Side-chain substitutions in a minibinder against a YtzH-like protein

An arginine projects from a helix of the YtzH-like protein of Bacillaceae and hydrogen-bonds to the backbone at the tail of a 67-residue minibinder. The site around it includes nonpolar, polar and acidic side chains. All structures and changes in binding described here come from computation, and none has been measured at the bench.

Target sequence: MPLDYSHQMGVLKDILSDHQLDCCGTASECAQVGRLIESMLANSTTNERLKDTLHHIYAYTQTAKDCPDLNQHIHTNQQNLSQWVNDLSTLS

Starting binder sequence: SPYEEELTEEQKEELFKKLKSGEISTLDEFKKFFEENGIAYRESQIEDIFRVAQEVDLSFEDLKLLF

Predicted structure:
């Protein structure tokens, strides 16, 4: 059985939840989030409200590339991360 | 500090082959692959990805999406 949208969404939410809970993460984890979002945005079943949330998360991960202190960037976005995980759960 | 590094393409190919052959068939074996290659990992995320790998017949492209 192939990797599906539901599996990709689950992995995405788990990474974001872990970042939100302990304010620690890696550039590699942020790149993984970006790849998952690119895949989900290419999927025709992704609804428009969910796309808006995915774009916000994507911008957050792209800003992380320029951050000298990724853990501080995660901490600064902790409330956003909480809201995004909630939105991913309710809109999907 | 041993912080998080990405798998190289060669390491992704090796991981893929071991998953398909069954050489890696348990979570402990999966974690050991990262440890032996010097890749830092968050345990909860590796557990999640391994669970997906057991539920899904991953292609190499799928594996590259997850790593």
């Amino acid at each position: 059985m192939p990797l599906d949208y539901s599996h990709q969404m689950g992995v995405l939410k788990d990474i974001l939840s872990d970042h939100q809970l302990d304010c620690c993460g890696t550039a590699s984890e942020c790149a993984q989030v970006g790849r998952l979002i690119e895949s989900m945005l290419a999927n025709s079943t992704t609804n428009e409200r969910l796309k808006d949330t995915l774009h916000h998360i994507y911008a957050y991960t792209q800003t992380a590339k320029d951050c000298p202190d990724l853990n501080q960037h995660i901490h600064t976005n902790q409330q956003n991360l909480s809201q995004w995980v909630n939105d991913l759960s309710t809109l999907s | 500090s041993p912080y998080e590094e990405e798998l190289t393409e060669e390491q992704k190919e090796e991981l893929f082959k071991k998953l398909k052959s069954g050489e890696i068939s348990t979570l402990d074996e999966f974690k050991k692959f990262f440890e032996e290659n010097g890749i830092a990992y968050r345990e909860s995320q590796i557990e999640d990805i391994f669970r997906v790998a057991q539920e899904v017949d991953l292609s190499f492209e799928d594996l590259k999406l997850l790593f």

The first mutant, Y41W/S44K, is predicted to be a stronger binder than the starting design. On binder helix 3, Ser44 hydrogen-bonds to target Asp18, whereas Lys44 forms a salt bridge with it. In the preceding loop, Trp41 rests against target Ser28, where Tyr41 has no lasting contact. Either charge pairing or the larger ring could account for the gain, and both substitutions are carried forward.

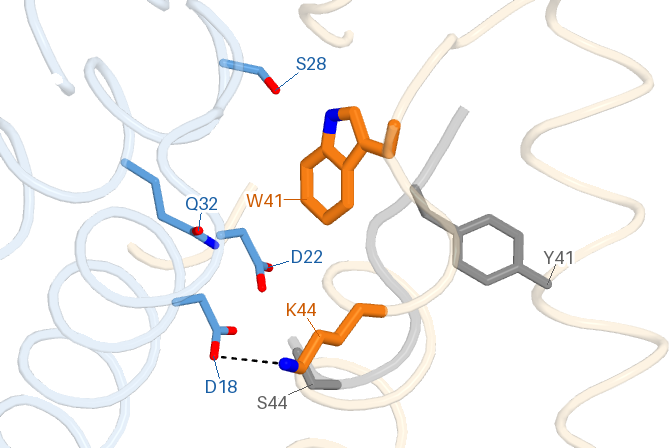
Y41W/S44K is shown with target Asp18, Asp22, Ser28 and Gln32, with old side chains in gray, new ones in orange and target residues in blue. Each close-up shows one of several predicted models, with close polar atoms joined by dashes; the description keeps to bonds found in a majority of the models.

Incorporating E55F/L65M into the best design so far is expected to reduce affinity. Binder Glu55 only grazes target Met1 and His7, and Phe55 grazes Met1 alone. On binder helix 4, Met65 reaches target Leu3 but gives up the packing of Leu65 against target Arg35. The loss cannot be assigned to either substitution, and neither is kept.

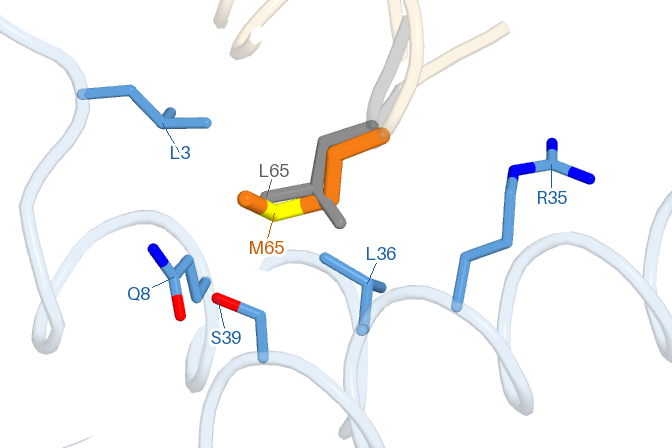
L65M is shown with target Leu3, Gln8, Arg35, Leu36 and Ser39.

Following R42S, the modelled complex is less stable. Arg42, in a binder loop, forms salt bridges with target Asp22 and Glu29 and lies against target Thr26. Serine is short and neutral and scarcely reaches Glu29, so the loss probably reflects the missing charge pairs. Arg42 stays.

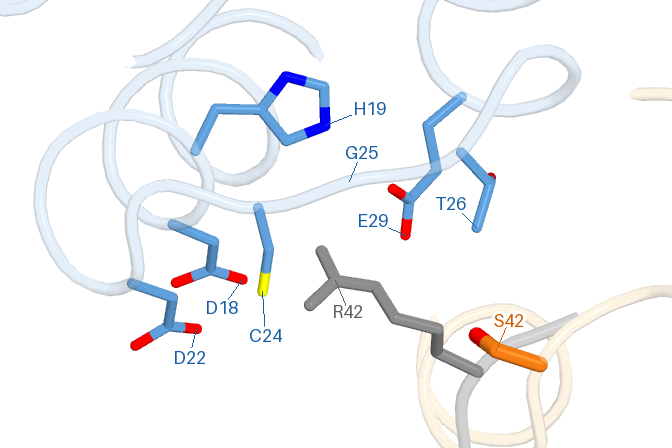
R42S is shown with nearby target residues, including Asp22, Thr26 and Glu29.

The L65I mutant looks, by prediction, like a far better binder than the best design so far. Ile65 keeps the contacts with target Leu36 and Ser39 and the backbone hydrogen bond to target Arg35, but its side chain leaves Gln8 and Arg35 for target Leu3. Elsewhere, binder Gln45 gains a hydrogen bond to target Ser28, and the backbone of binder Leu66 gains one to Arg35. The change in branching may let the whole interface settle differently. Ile65 is carried forward.

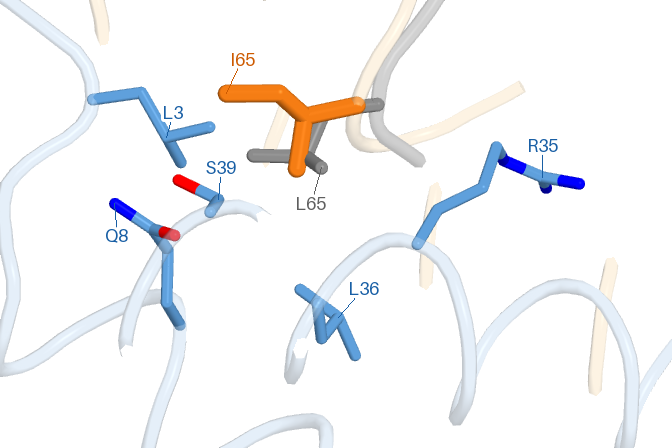
L65I is shown among target Leu3, Gln8, Arg35, Leu36 and Ser39.

Compared with the best design so far, the binder carrying I49T shows a computed gain in affinity. Ile49, on binder helix 3, touches target Val11 and Gln32, while Thr49 hydrogen-bonds to Gln32 instead. A hydroxyl plausibly suits that amide better than a hydrocarbon does. The backbone of binder Lys64 also gains a hydrogen bond to target Arg35, and Thr49 is kept.

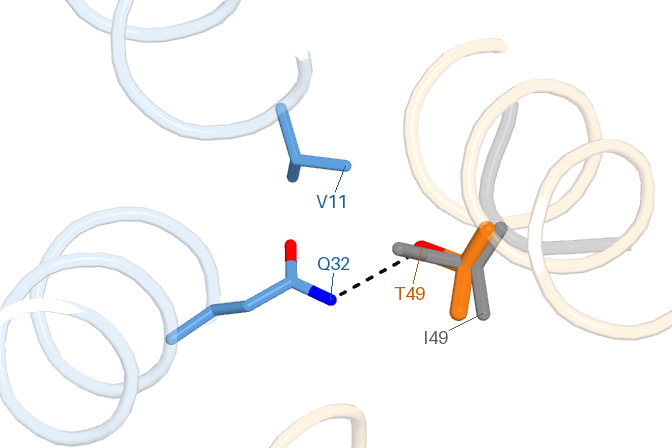
I49T is shown with target Val11 and Gln32.

In silico, V56T should not alter affinity. Val56, in the binder loop after helix 3, sits against target Pro2, Leu3 and His7. Threonine loses the His7 contact but keeps the others, and binder Asp57 now leans on target Met1. The similar shapes of valine and threonine probably explain the tolerance. Val56 is retained.

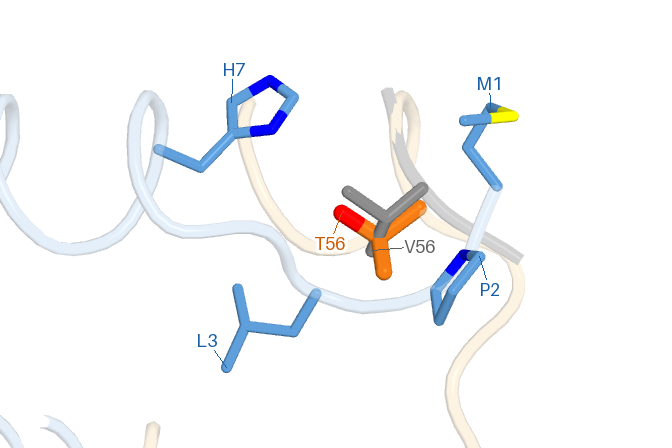
V56T is shown with target Met1, Pro2, Leu3 and His7.

The V56Y mutant is predicted to be a weaker binder than the best design so far. Tyr56 reaches target Met1 and hydrogen-bonds to target His7, but loses contact with target Leu3. Binder Val52 and Glu55 also lose their hold on His7, as does binder Ile65 on Leu3. The large ring seems to make its contacts at its neighbours' expense, and it is set aside.

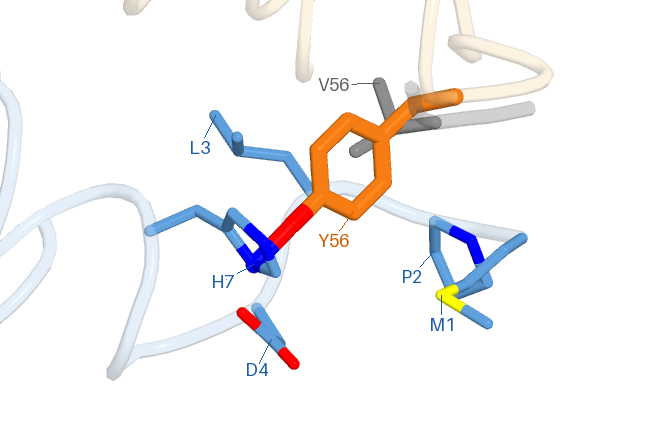
V56Y is shown beside target Met1, Pro2, Leu3, Asp4 and His7.

Incorporating I65E is expected to leave affinity about the same. Like isoleucine, binder Glu65 lies against target Leu3, Leu36 and Ser39, and it adds hydrogen bonds to target Gln8 and Ser39. These bonds may offset the cost of placing a charge beside nonpolar residues. Ile65 remains in the design.

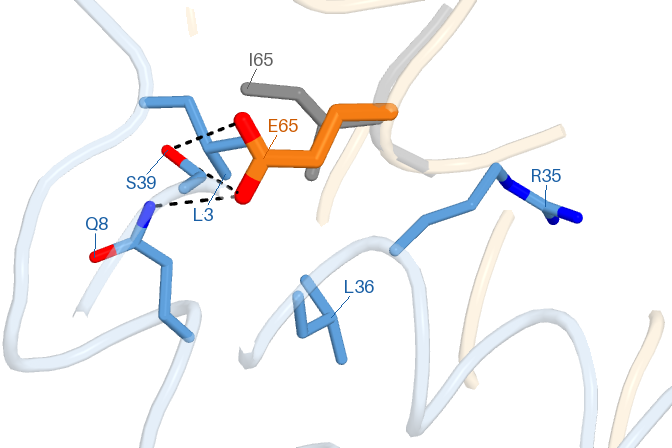
I65E is shown with target Leu3, Gln8, Arg35, Leu36 and Ser39.

Following R42H, the complex is computed to be less stable. Binder His42 still touches target Thr26, but the salt bridge to target Glu29 is gone, as is a hydrogen bond from binder Glu5 to target Ser28. Serine and histidine both lack the reach and dependable positive charge of arginine, which suggests that these properties matter here. Arg42 is kept.

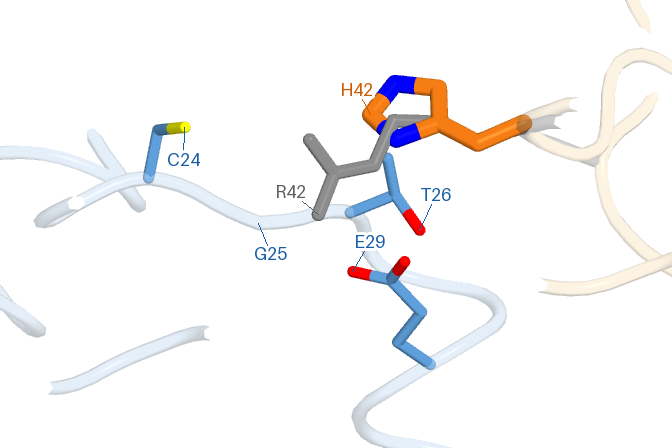
R42H is shown with target Cys24, Gly25, Thr26 and Glu29.

The Q45R mutant looks, as modelled, like a far worse binder than the best design so far. Gln45, on binder helix 3, hydrogen-bonds to target Gln32 and to both the side chain and backbone of target Ser28. Arg45 keeps the side-chain bonds, but loses the backbone bond and brings a positive charge near target Arg35. Binder Glu5 also shifts its bonding toward target Thr26. Repulsion and extra length are both plausible causes, and Gln45 stays.

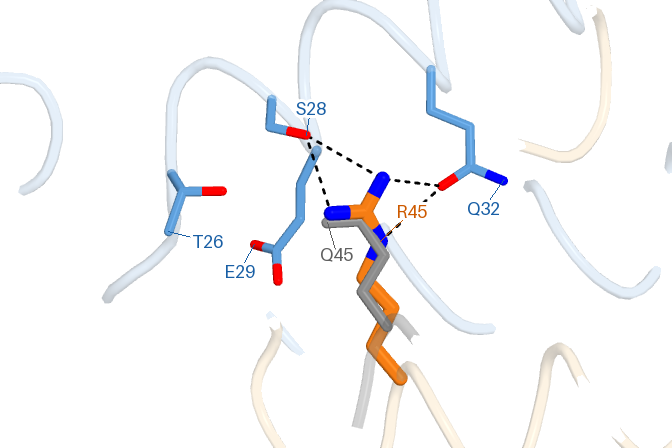
Q45R is shown with target Thr26, Ser28, Glu29 and Gln32.

Relative to the best design so far, the binder carrying Q45Y shows a large predicted loss of affinity. Tyr45 lies against target Ile15 and Glu29 and hydrogen-bonds to target Asp18, abandoning Ser28 and Gln32. The bonds from binder Thr49 to target Gln32 and from binder Leu66 to target Arg35 disappear too. Since tyrosine is neutral, disruption of the hydrogen-bond network is a likelier common cause at this position than charge. The mutant is discarded.

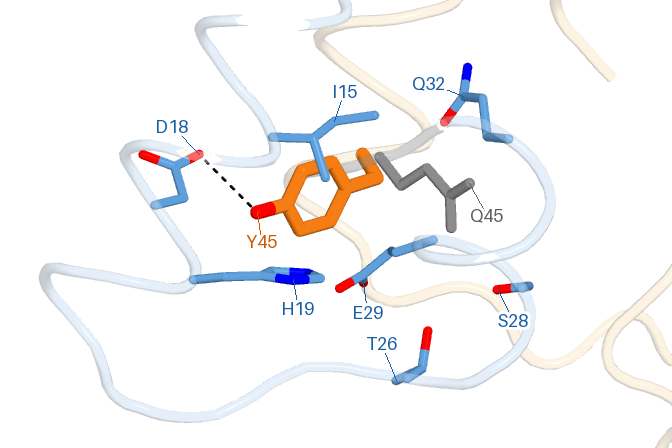
Q45Y is shown with target residues including Ile15, Asp18, Ser28, Glu29 and Gln32.

In silico, E5Y/Q45R should lower affinity sharply. Glu5, in a loop near the binder's N terminus, hydrogen-bonds to target Ala27 and Ser28, whereas Tyr5 offers only a bond from its backbone to Ser28. Arg45 again approaches target Arg35, and binder Trp41, Arg42 and Thr49 lose contacts, although new salt bridges form. Q45R alone gives a large loss, so the share of E5Y is unclear. Neither is adopted.

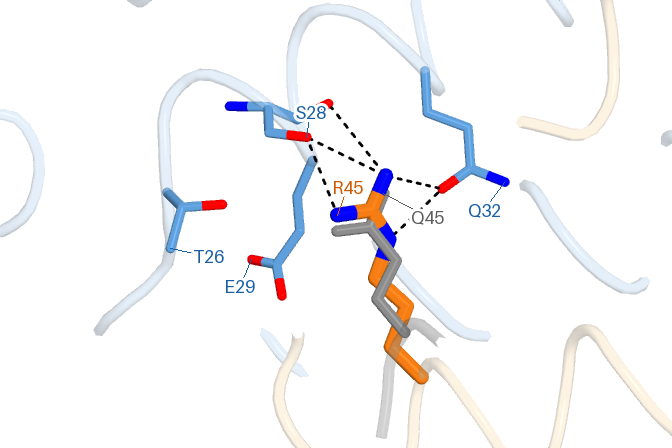
The Q45R substitution of this pair is shown with target Thr26, Ser28, Glu29 and Gln32.

The E5M/F67Y mutant is predicted to bind more weakly than the best design so far. Binder Met5 touches target Ser28 but makes none of the hydrogen bonds of glutamate. At the binder's C terminus, Tyr67 makes the same backbone bond to target Arg35 as Phe67. The contacts point to position 5, although the pair does not isolate it, and both substitutions are dropped.

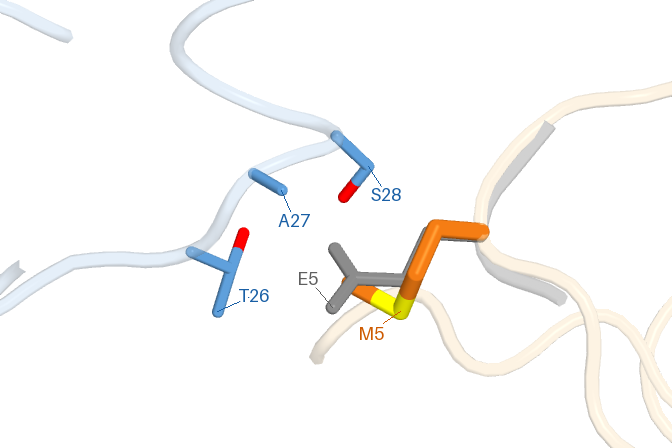
E5M is shown with target Thr26, Ala27 and Ser28.

Incorporating K64E/F67L is not expected to alter affinity. Binder positions 64, on helix 4, and 67 both bond to target Arg35 through the backbone, before and after substitution. This probably explains why even a charge reversal is tolerated. Lys64 and Phe67 are retained.

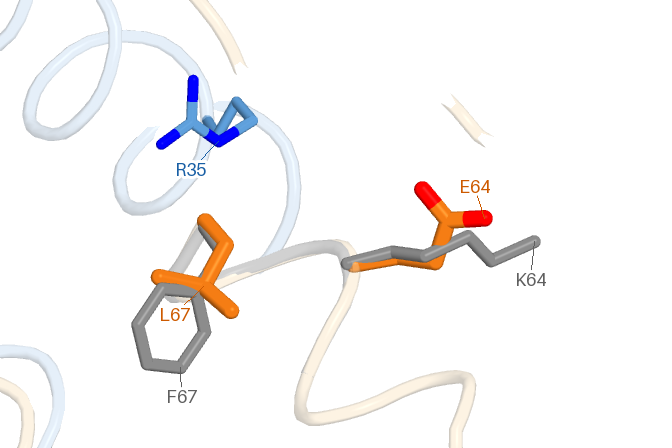
K64E/F67L is shown with target Arg35.

Following L66D, the complex is predicted to be far less stable. Leu66, on binder helix 4, rests against target Leu3 while its backbone bonds to target Gln32 and Arg35. The mutant cannot be placed reliably on the target, so its contacts are unknown. A short, charged side chain is presumably a poor partner for Leu3, and Leu66 stays.

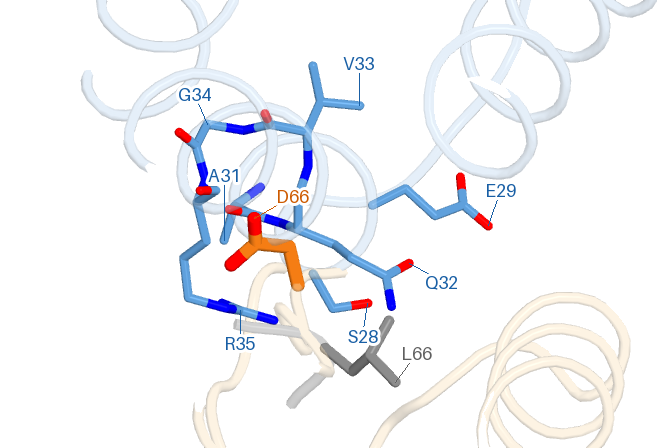
L66D is laid onto the earlier design's pose, with target residues including Ser28, Glu29, Gln32 and Arg35.

The E5L/Q45L mutant looks like a far worse binder in the computed comparison with the best design so far. Binder Leu5 touches target Ala27, and binder Leu45 touches target Ile15 and Glu29, but the hydrogen bonds from both positions are gone. Nonpolar contact appears to be a poor replacement for them, though the two effects cannot be separated. Neither leucine is kept.

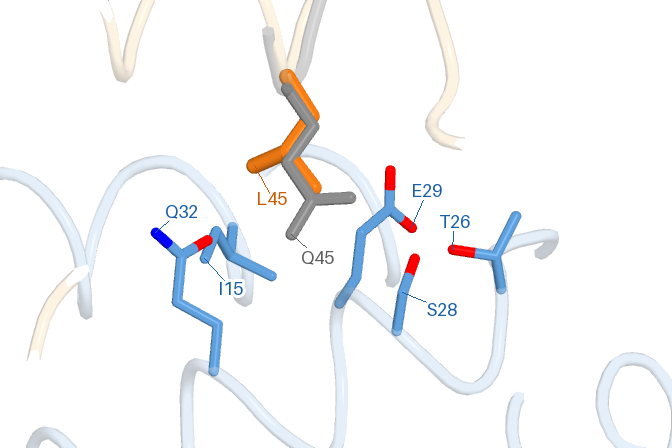
Q45L is shown with target Ile15, Thr26, Ser28, Glu29 and Gln32.

Against the best design so far, the binder carrying D62K shows a modelled loss of affinity. Asp62, on binder helix 4, touches target Leu3 and hydrogen-bonds to its backbone, whereas Lys62 finds no lasting partner. Binder Val56 also parts from target Pro2, and binder Asp57 loses its backbone bond to target Met1. Aspartate can accept a hydrogen bond and probably helps hold the target's N terminus in place. It is retained.

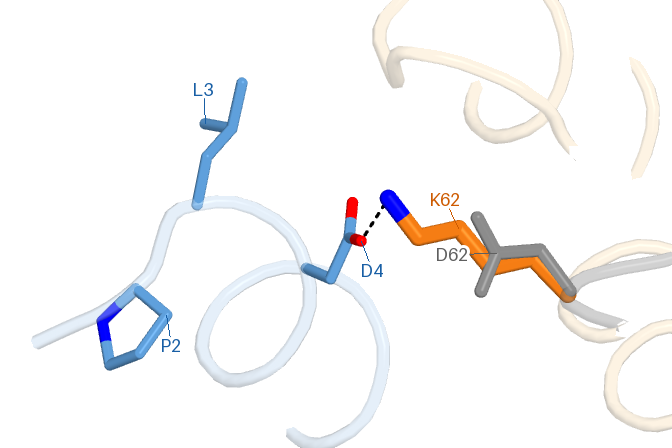
D62K is shown with target Pro2, Leu3 and Asp4.

In silico, L66N should lower affinity greatly. Binder Asn66 touches target Leu3 and Leu36 and keeps its backbone bond to target Gln32, but loses the one to target Arg35. Binder Asp62 and Lys64 also lose their hydrogen bonds to the target. Together with L66D, this suggests that position 66 needs a nonpolar side chain to seat helix 4. Leu66 is kept.

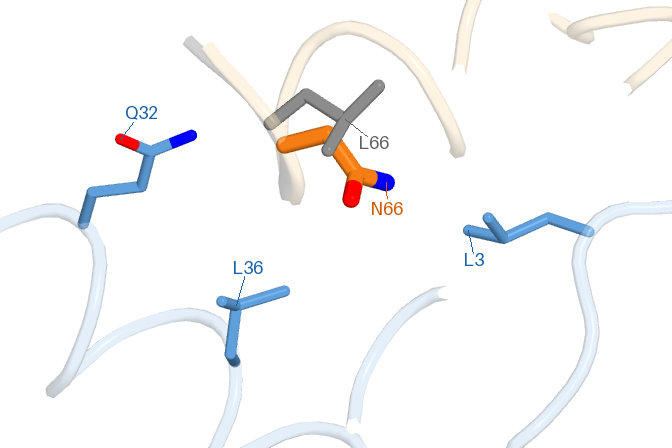
L66N is shown with target Leu3, Gln32 and Leu36.

The best design overall carries Y41W/S44K/I49T/L65I. It is predicted to bind far better than the starting design, and its interface is modelled with confidence.

Final binder sequence: SPYEEELTEEQKEELFKKLKSGEISTLDEFKKFFEENGIAWREKQIEDTFRVAQEVDLSFEDLKILF

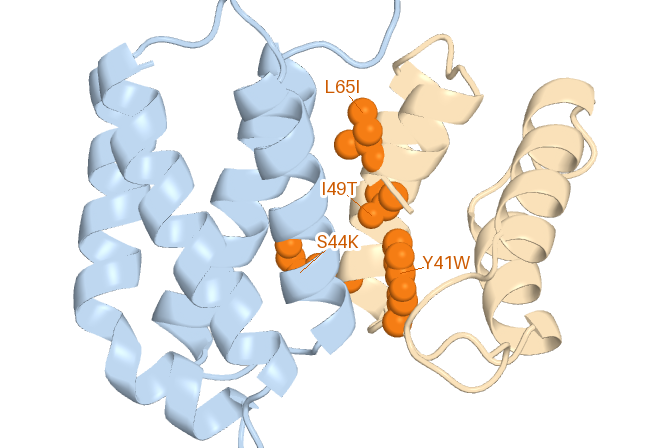
The whole final complex is shown with the target in pale blue, the binder in pale orange and the side chains that differ from the start as orange spheres.

On the polar part of this target, the predictions favor a binder with well-matched hydrogen bonds and charges. They favor glutamine at binder position 45 for target Ser28 and Gln32, threonine at 49 for Gln32, and arginine at 42 for target Glu29. Binder Glu5 and Trp41 beside target Ser28, and binder Lys44 beside target Asp18, also appear useful, though that evidence comes only from paired substitutions.

Around target Leu3, the predictions favor leucine at binder position 66, aspartate at 62, a compact valine or threonine at 56, and isoleucine at 65, where glutamate serves about as well. Binder positions 64 and 67 meet target Arg35 through the backbone and seem more permissive. The changes to avoid are a small polar side chain at 66, arginine or tyrosine at 45 (and probably leucine), a bulky ring at 56, lysine at 62 and loss of the positive charge at 42.